The target is an NYN domain-containing protein from Nostoc sp. 'Peltigera malacea cyanobiont' DB3992.

Target sequence: MLLWTNLFKKIQQKAEIKYQVETGISLLLLDAENLKLDINSELFLASVCKYTLQFKMAFANWKNPSIGKQDIELYNRGYQLVHVPEGKDSADAKMIAFGACIVRSYPTVKEILVCSSDGILIHLCNELQNQGLIVYWVRRQGQTLHIENRNTGKLTYYSLTMATEVPSLEKVVEQIQDLIKSEHESINARLNSLVAVATLFQEKCDINIKHNPKATRK

Starting minibinder: MTEQEFLTLFYFYLKQNTDEESLDAFKRKRGDFIKENNPDEETKKFFEVLVEIFKYAVEVRKARQ

The two are predicted to dock like this:
């Protein structure tokens, strides 16, 4: 209890100092015992959120060797690791107890992702919605994450990968360029604008602009 | 968050979440990234290009509806 109170006070203090109260932040709660959340899945979840994922917490018995190996990777990604002792549903119970106090303790948190496939977490989701928060319930079914916006009922799906790293810079640039070209082909949009933007984007990422600068128009 | 991770975030926005609300959310995350990482001016210009791409993607998605 005291450790949780100190963490909550630290979050609140930072929000009061920086005028961040008006912008809001997102909190991610992860049941690491039943849901593995790799960096690509986390970035996809961030793209669903209205606010920046400022705080991330992972709940588990970190002494368990099959789970504890995640601890270094999650810590390096900025997670606060919350240890719970061995016991049936200990992580779920701790997440529910922590979550029930969010609005009172942390007024800058406006959005919460509840990441657990355990059905008992519906009670936490309902309580957080009643407290006026934006709530996403993230569950895994097979190789797919199901992201439910609890406030609107909207469902979003993400196909899990086995990758533990984001794509290389070159790969992600290629993927972005391919999307831009595809969108361009499907409409009569502003062609010159798109081509100019894609050219600037490639120059930033390619760093191979060694030729004469014929592309100097702005 | 690294620049590589931020670019991956932008990719996910472009691929699936290209509406006015998502554009506003992306702009917010760009601002937060700049505040936290204090990147150089070249990088800030690059991020403005990303915002322009996103605006265009929103227009494209509206035209298809």
């Amino acid at each position: 209890m005291l450790l949780w109170t100190n963490l909550f006070k630290k979050i609140q203090q930072k929000a009061e100092i920086k005028y961040q109260v008006e912008t809001g932040i997102s909190l991610l709660l992860l049941d690491a015992e039943n849901l593995k959340l790799d960096i690509n899945s986390e970035l996809f979840l961030a793209s669903v959120c209205k606010y920046t994922l400022q705080f991330k917490m992972a709940f588990a018995n970190w002494k368990n060797p099959s789970i504890g190996k995640q601890d270094i990777e999650l810590y390096n990604r900025g997670y606060q690791l919350v240890h719970v002792p061995e016991g049936k549903d200990s992580a779920d119970a701790k997440m529910i107890a922590f979550g029930a106090c969010i609005v009172r303790s942390y007024p800058t948190v406006k959005e919460i992702l509840v990441c657990s496939s355990d059905g008992i977490l519906i009670h936490l989701c309902n309580e957080l919605q009643n407290q006026g928060l934006i709530v996403y319930w993230v569950r895994r079914q097979g190789q797919t994450l199901h992201i439910e916006n609890r406030n609107t009922g909207k469902l979003t799906y993400y196909s899990l990968t086995m990758a533990t790293e984001v794509p290389s810079l070159e790969k992600v640039v290629e993927q972005i360029q391919d999307l831009i070209k595809s969108e361009h082909e499907s409409i009569n949009a502003r062609l010159n604008s798109l081509v100019a933007v894609a050219t600037l984007f490639q120059e930033k990422c390619d760093i191979n602009i060694k030729h004469n600068p014929k592309a100097t128009r702005k | 968050m690294t620049e590589q991770e931020f670019l991956t975030l932008f990719y996910f926005y472009l691929k699936q979440n290209t509406d006015e609300e998502s554009l506003d959310a992306f702009k917010r995350k760009r601002g937060d990234f700049i505040k936290e990482n204090n990147p150089d001016e070249e990088t800030k210009k690059f991020f403005e290009v990303l915002v322009e791409i996103f605006k265009y993607a929103v227009e494209v998605r509206k035209a298809r509806q």

All structures and binding effects described here come from computation rather than measurement.

What does Leu9→Phe + Tyr13→Asp + Phe46→Asn do to the starting binder? In its first helix, Leu9 rests on the target's Ala46 and Ser47, and Tyr13 on Ser47. Phe46, in the third helix, lies against the target's Phe201, Lys204 and Cys205. The variant is predicted to destabilize the complex severely, and no reliable binding arrangement emerges. Replacing two rings with small polar groups probably removes useful packing, though the edits cannot be judged separately. The starting design remains the parent, the best design so far, on which new edits are made.

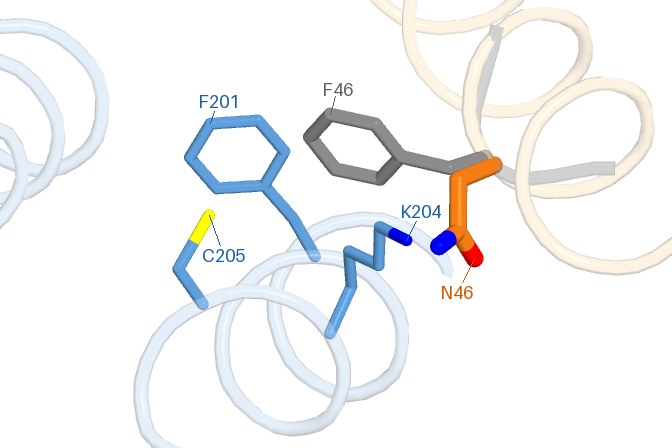
Phe46→Asn is overlaid on the parent's pose near the target's Phe201, Lys204 and Cys205, with the old side chain gray, the new one orange and target residues blue. In every panel, a dashed line is a polar contact in that particular model; only those that persist from model to model count as bonds in the text.

How does Leu7→Gln + Leu50→Trp fare? The binder's Leu7 sits among the target's Val172, Ile176 and Phe201, and Leu50 also meets Phe201. Strong destabilization is predicted, with the binder's placement left uncertain. A polar glutamine may suit this greasy patch poorly, and tryptophan may crowd it.

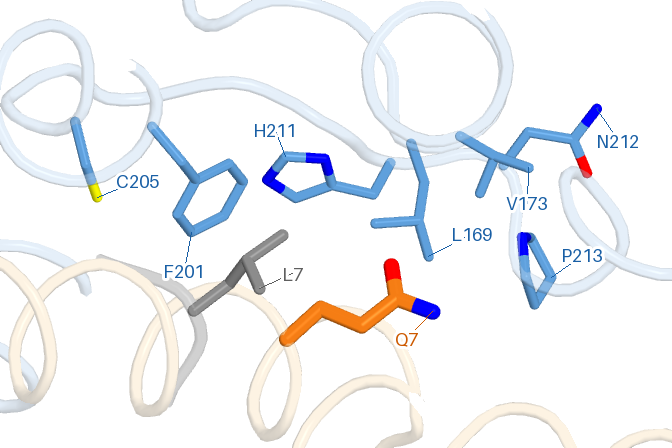
Leu7→Gln is shown with the target's Leu169, Val173, Phe201 and Cys205.

What follows from Glu5→Arg + Glu42→Gln + Arg64→Phe? Glu5 lies along the target's Ile39, Leu43 and Val166, while Glu42 only grazes its Lys204. Near the binder's end, Arg64 forms a salt bridge with the target's Glu183 and touches Ile187. This combination is predicted to destabilize the complex greatly and yields no dependable pose. Phenylalanine cannot keep the salt bridge, but the charge reversal at position 5 could matter as much.

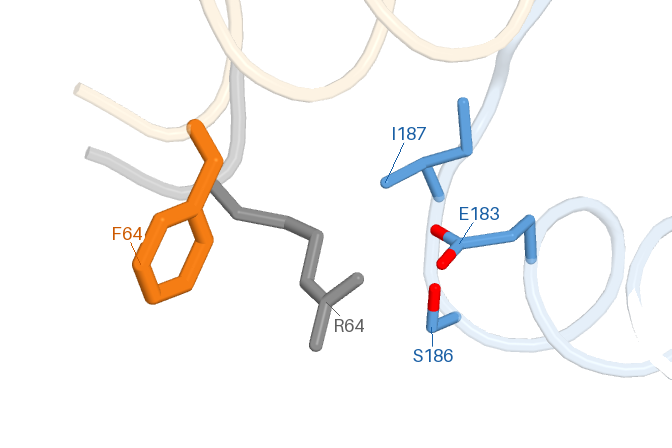
Arg64→Phe is overlaid on the parent's pose beside the target's Glu183, Ser186 and Ile187.

What is the effect of Phe12→Leu + Arg28→Lys? Phe12 nestles against the target's Leu43, Phe44 and Tyr158. From the second helix, Arg28 hydrogen-bonds to the target's Lys50 backbone and leans on Tyr51. Although both edits are conservative, the prediction is a far less stable complex with no clear pose. Leucine lacks the aromatic face and lysine the broad guanidinium group, so shape may count here beyond hydrophobicity and charge.

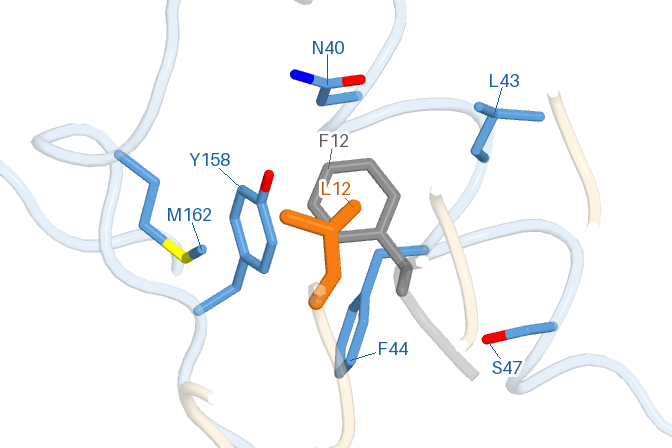
Phe12→Leu is shown with the target's Leu43, Phe44 and Tyr158.

Where does Tyr13→Met + Ser22→Gly lead? Tyr13 touches the target's Ser47, whereas Ser22, in the second helix, has no lasting contact with the target. The pair is predicted to stabilize the complex and becomes the parent. Met13 still meets Ser47, and Gly22 stays out of contact. The binder's Asp32 gains packing against the target's Thr52, while Thr8, Lys29 and Val49 lose theirs against the target's Val166, Thr52 and Leu200, respectively. Flexible methionine may fit more easily than a ring, but the contacts offer no clear explanation.

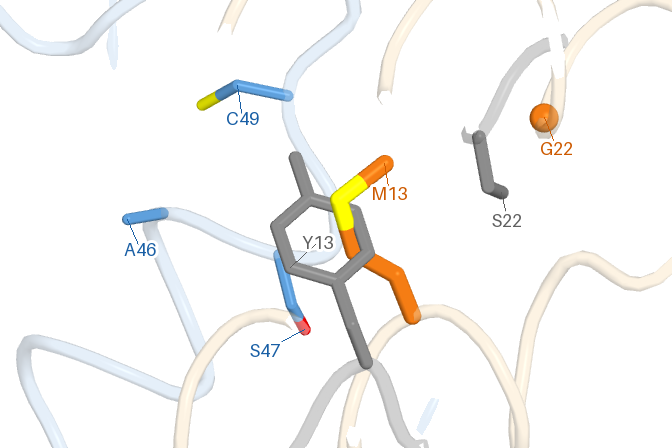
Tyr13→Met + Ser22→Gly is shown with the target's Ala46, Ser47 and Cys49.

What happens with Ala25→Asn + Phe46→Lys? In this parent, Ala25 touches the target's Lys50, and Phe46 its Phe201. The edits are predicted to destabilize the complex and are dropped. Asn25 finds a hydrogen bond to the target's Cys49 backbone, but Lys46 holds no steady contact. The binder shifts, and its Gln4, Leu7 and Arg28 lose packing against the target's Val166, Val172 and Tyr51. As with asparagine earlier, a polar residue at position 46 seems a poor substitute for the ring.

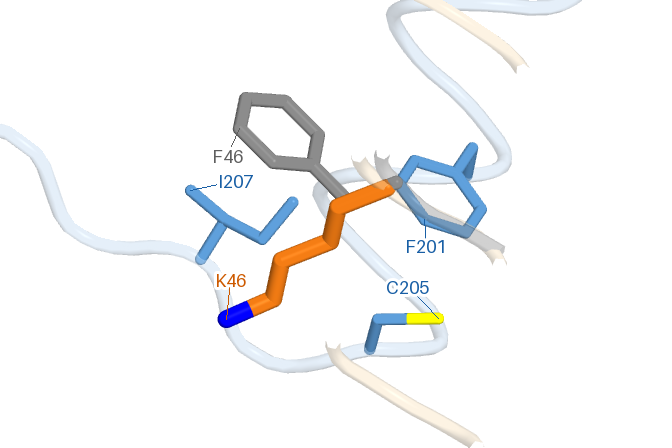
Phe46→Lys is shown near the target's Phe201, Cys205 and Ile207, with the parent laid onto the new pose.

How does the complex respond to Leu14→Arg + Arg28→Thr? Leu14 rests on the target's Leu179, and Arg28 engages its Lys50 backbone and Tyr51. A large loss of stability is predicted, and the binder has no trustworthy placement. Arginine brings charge to a nonpolar contact, while threonine is probably too short to do Arg28's work.

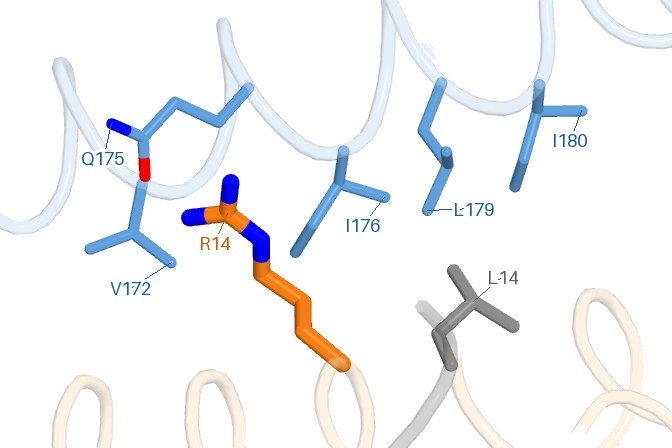
Leu14→Arg is overlaid on the parent's pose near the target's Gln175, Ile176 and Leu179.

What comes of Thr43→Ser + Ile53→Arg? Both lie in the third helix, where Thr43 brushes the target's Lys204 and Ile53 now contacts its Leu194. Predicted stability is essentially unchanged, so the parent stays. Ser43 still skims Lys204, and Arg53 lies against the target's Ile180. Arginine's long hydrocarbon stem may stand in for isoleucine here.

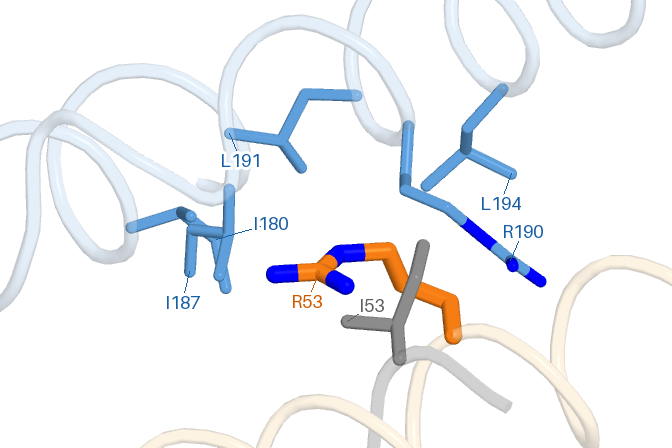
Ile53→Arg is shown with the target's Ile180, Arg190 and Leu194.

What does Leu9→Tyr + Phe12→Tyr + Lys29→Arg bring? Leu9 meets the target's Ala46 and Ser47, and Phe12 its Leu43, Phe44 and Tyr158. Lys29 hydrogen-bonds to the target's backbone at Ala46 and Cys49. The variant is predicted to destabilize the complex sharply. Both tyrosines keep the old partners, but Arg29 makes no stable contact. The binder's Ala25, Arg28 and Asp32 lose packing along the target's Lys50–Thr52 loop, although its Glu21 picks up Lys50. The second helix's weaker hold on that loop is a plausible cause.

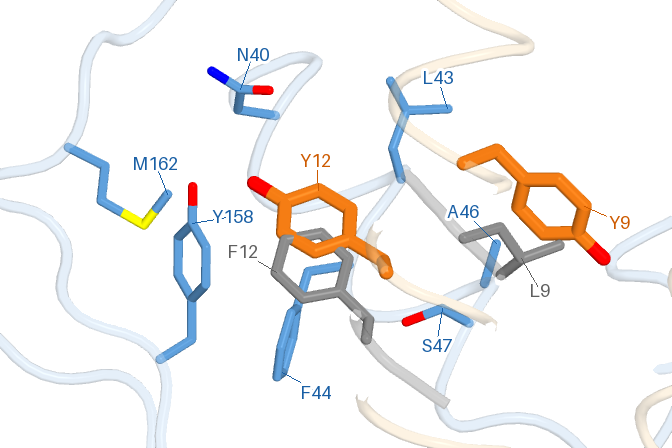
Phe12→Tyr and Leu9→Tyr are shown with the target's Leu43, Phe44, Ala46, Ser47 and Tyr158.

How about Phe12→Trp + Arg28→Thr + Thr43→Trp? Phe12 occupies the target's Leu43, Phe44 and Tyr158 patch, Arg28 holds its Lys50 and Tyr51, and Thr43 hardly reaches its Lys204. Together the edits are predicted to destabilize the complex. Trp12 keeps Phe44 and Tyr158 and exchanges Leu43 for the target's Ser47 and Met162. Trp43 reaches the target's Leu169, but Thr28 merely grazes its Thr52. The added bulk may fail to repay the loss of Arg28's hydrogen bond and packing.

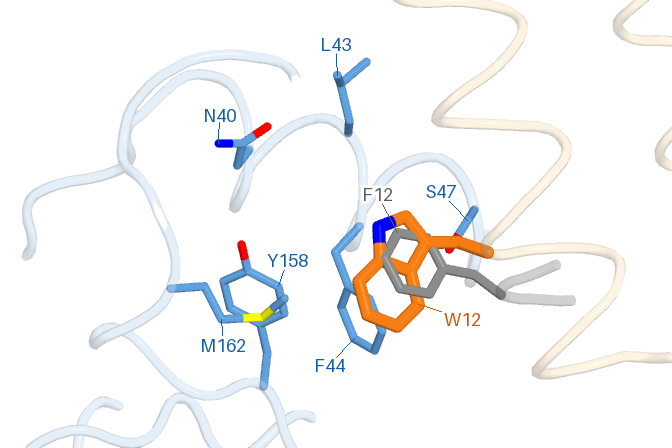
Phe12→Trp is shown with the target's Phe44, Ser47, Tyr158 and Met162.

What results from Phe12→Val + Glu42→Gln + Leu50→Ile? Phe12 contacts the target's Leu43, Phe44 and Tyr158, while neither Glu42 nor Leu50 consistently touches the target in this parent. The complex is predicted to be much less stable, with no convincing pose. Valine is the likeliest cause, being too small to cover the same surface, though the other edits could disturb the binder's own fold.

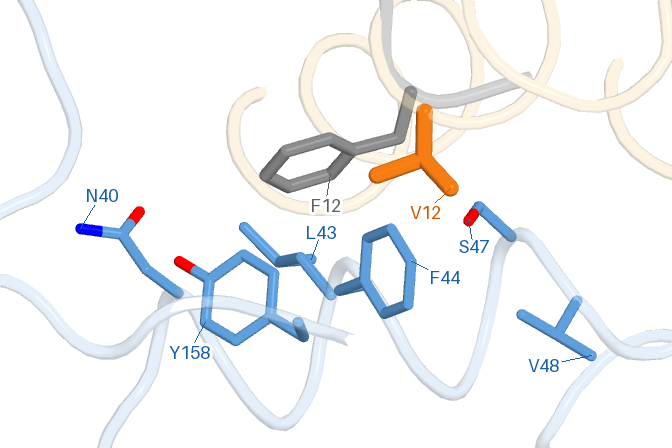
Phe12→Val is overlaid on the parent's pose beside the target's Leu43, Phe44 and Tyr158.

How does Gln4→Ile + Lys29→Ser + Asp32→Gln turn out? Gln4 touches the target's Val166 and Leu169 and hydrogen-bonds to its Pro167 backbone. Lys29 bonds to the target's Ala46 and Cys49 backbone, and Asp32 to its Thr52. These edits are predicted to destabilize the complex heavily, leaving the pose unresolved. Isoleucine's side chain cannot hydrogen-bond and serine lacks lysine's reach, so several polar anchors may fail together.

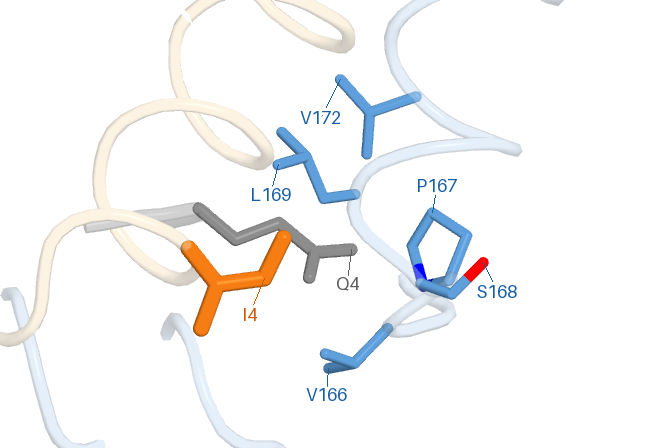
Gln4→Ile is shown with the target's Val166, Pro167 and Leu169.

What is the outcome of Leu9→Ile + Phe10→Tyr + Asn17→Arg? Leu9 sits on the target's Ala46 and Ser47, and Phe10 on its Ile176. Asn17, in the loop after the first helix, hydrogen-bonds to the target's Ser47 backbone. This variant is predicted to stabilize the complex and takes over as parent. Ile9 adds the target's Leu43 to its partners, and Tyr10 keeps Ile176. Arg17 bonds to the target's backbone at Ser47, Val48 and Cys49 and lies against Val48. Elsewhere, the binder's Arg28 and Glu48 gain packing on the target's Lys50 and Ile11, although its Lys55 approaches the target's like-charged Lys14. Arginine suits the exposed carbonyls at a helix end, which may explain part of the gain, but no edit is tested alone.

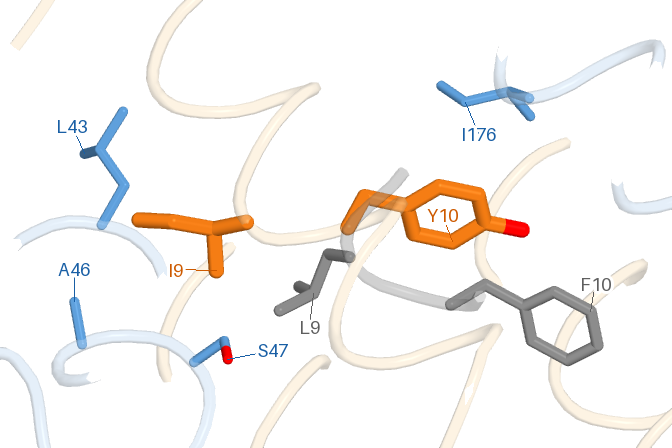
Leu9→Ile and Phe10→Tyr are shown with the target's Leu43, Ala46, Ser47 and Ile176.

What does Glu5→Ala + Leu7→Phe + Tyr56→Phe do? Glu5 lies against the target's Leu43 and Val166, Leu7 against its Val172 and Ile176, and Tyr56 has no persistent target contact. Substantial destabilization is predicted, without a credible pose. Alanine gives up the packing of glutamate's stem, and phenylalanine may fit leucine's space poorly.

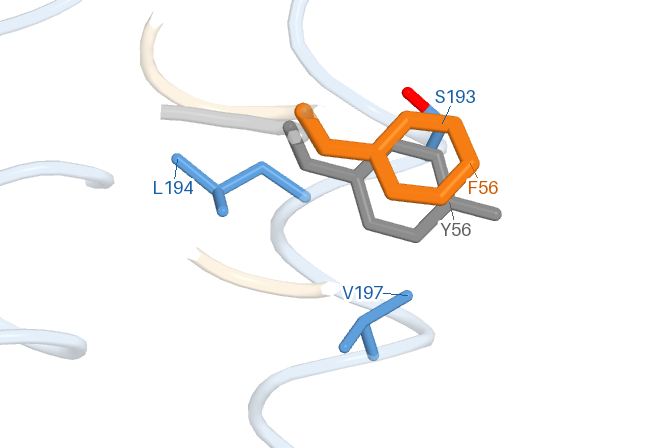
Tyr56→Phe is overlaid on the parent's pose near the target's Ser193, Leu194 and Val197.

What happens with Glu5→Tyr + Ala25→Asp? Glu5 touches the target's Leu43 and Val166, and Ala25 its Lys50. The pair is predicted to destabilize the complex by a wide margin and is discarded. Neither new residue holds a contact, and the binder moves. Its Tyr56 gains the target's Leu194, but Leu7, Gln16 and Glu48 lose the target's Ile176, Phe44 and Ile11. Either edit may spoil a close fit, and placing aspartate near a lysine brings no salt bridge here.

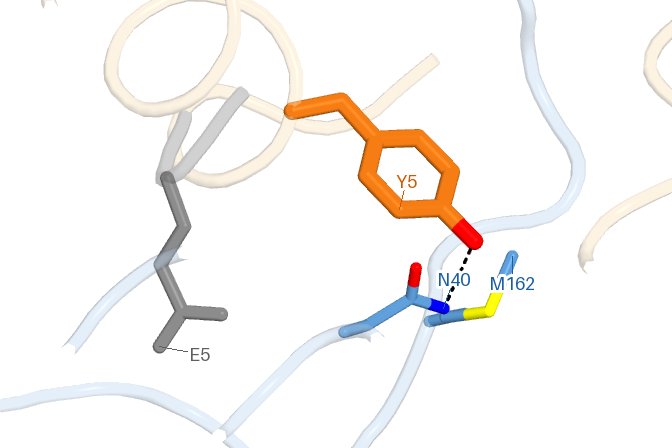
Glu5→Tyr is shown near the target's Asn40 and Met162, with the parent laid onto the new pose.

The best design overall carries Leu9→Ile + Phe10→Tyr + Tyr13→Met + Asn17→Arg + Ser22→Gly. It is predicted to form a far more stable complex than the starting binder, with a confidently modelled interface.

Final sequence: MTEQEFLTIYYFMLKQRTDEEGLDAFKRKRGDFIKENNPDEETKKFFEVLVEIFKYAVEVRKARQ

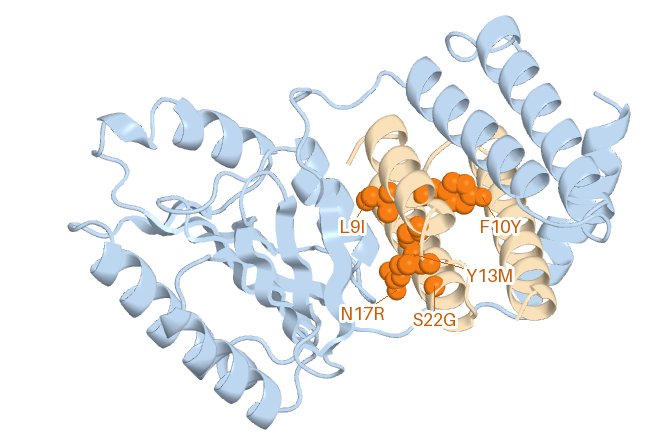
The final complex is shown with the target pale blue, the binder pale orange and the changed side chains as orange spheres.

Because every variant combines edits, the preferences at single positions are inferences. The predictions favor a first helix that covers the target's nonpolar surfaces with well-fitting side chains. The binder's Ile9 and Phe12 serve the region around the target's Leu43 and Phe44, with Met13 on Ser47. Its Leu7, Tyr10, Tyr11 and Leu14 cover the target's Val172, Ile176 and Leu179. In the third helix, a ring at position 46 is favored against the target's Phe201, while position 53 appears more tolerant.

Along the target's Ala46–Thr52 stretch, the predictions favor long, basic hydrogen-bond donors that reach the backbone, namely the binder's Arg17, Arg28 and Lys29, supported by Asp32 and a small Ala25. They argue against rings at position 9, polar or charged replacements at 7, 14 and 46, and shortening the basic anchors. Every variant that replaces Glu5, Phe12, Arg28 or Lys29 is predicted to destabilize the complex, so these are best retained.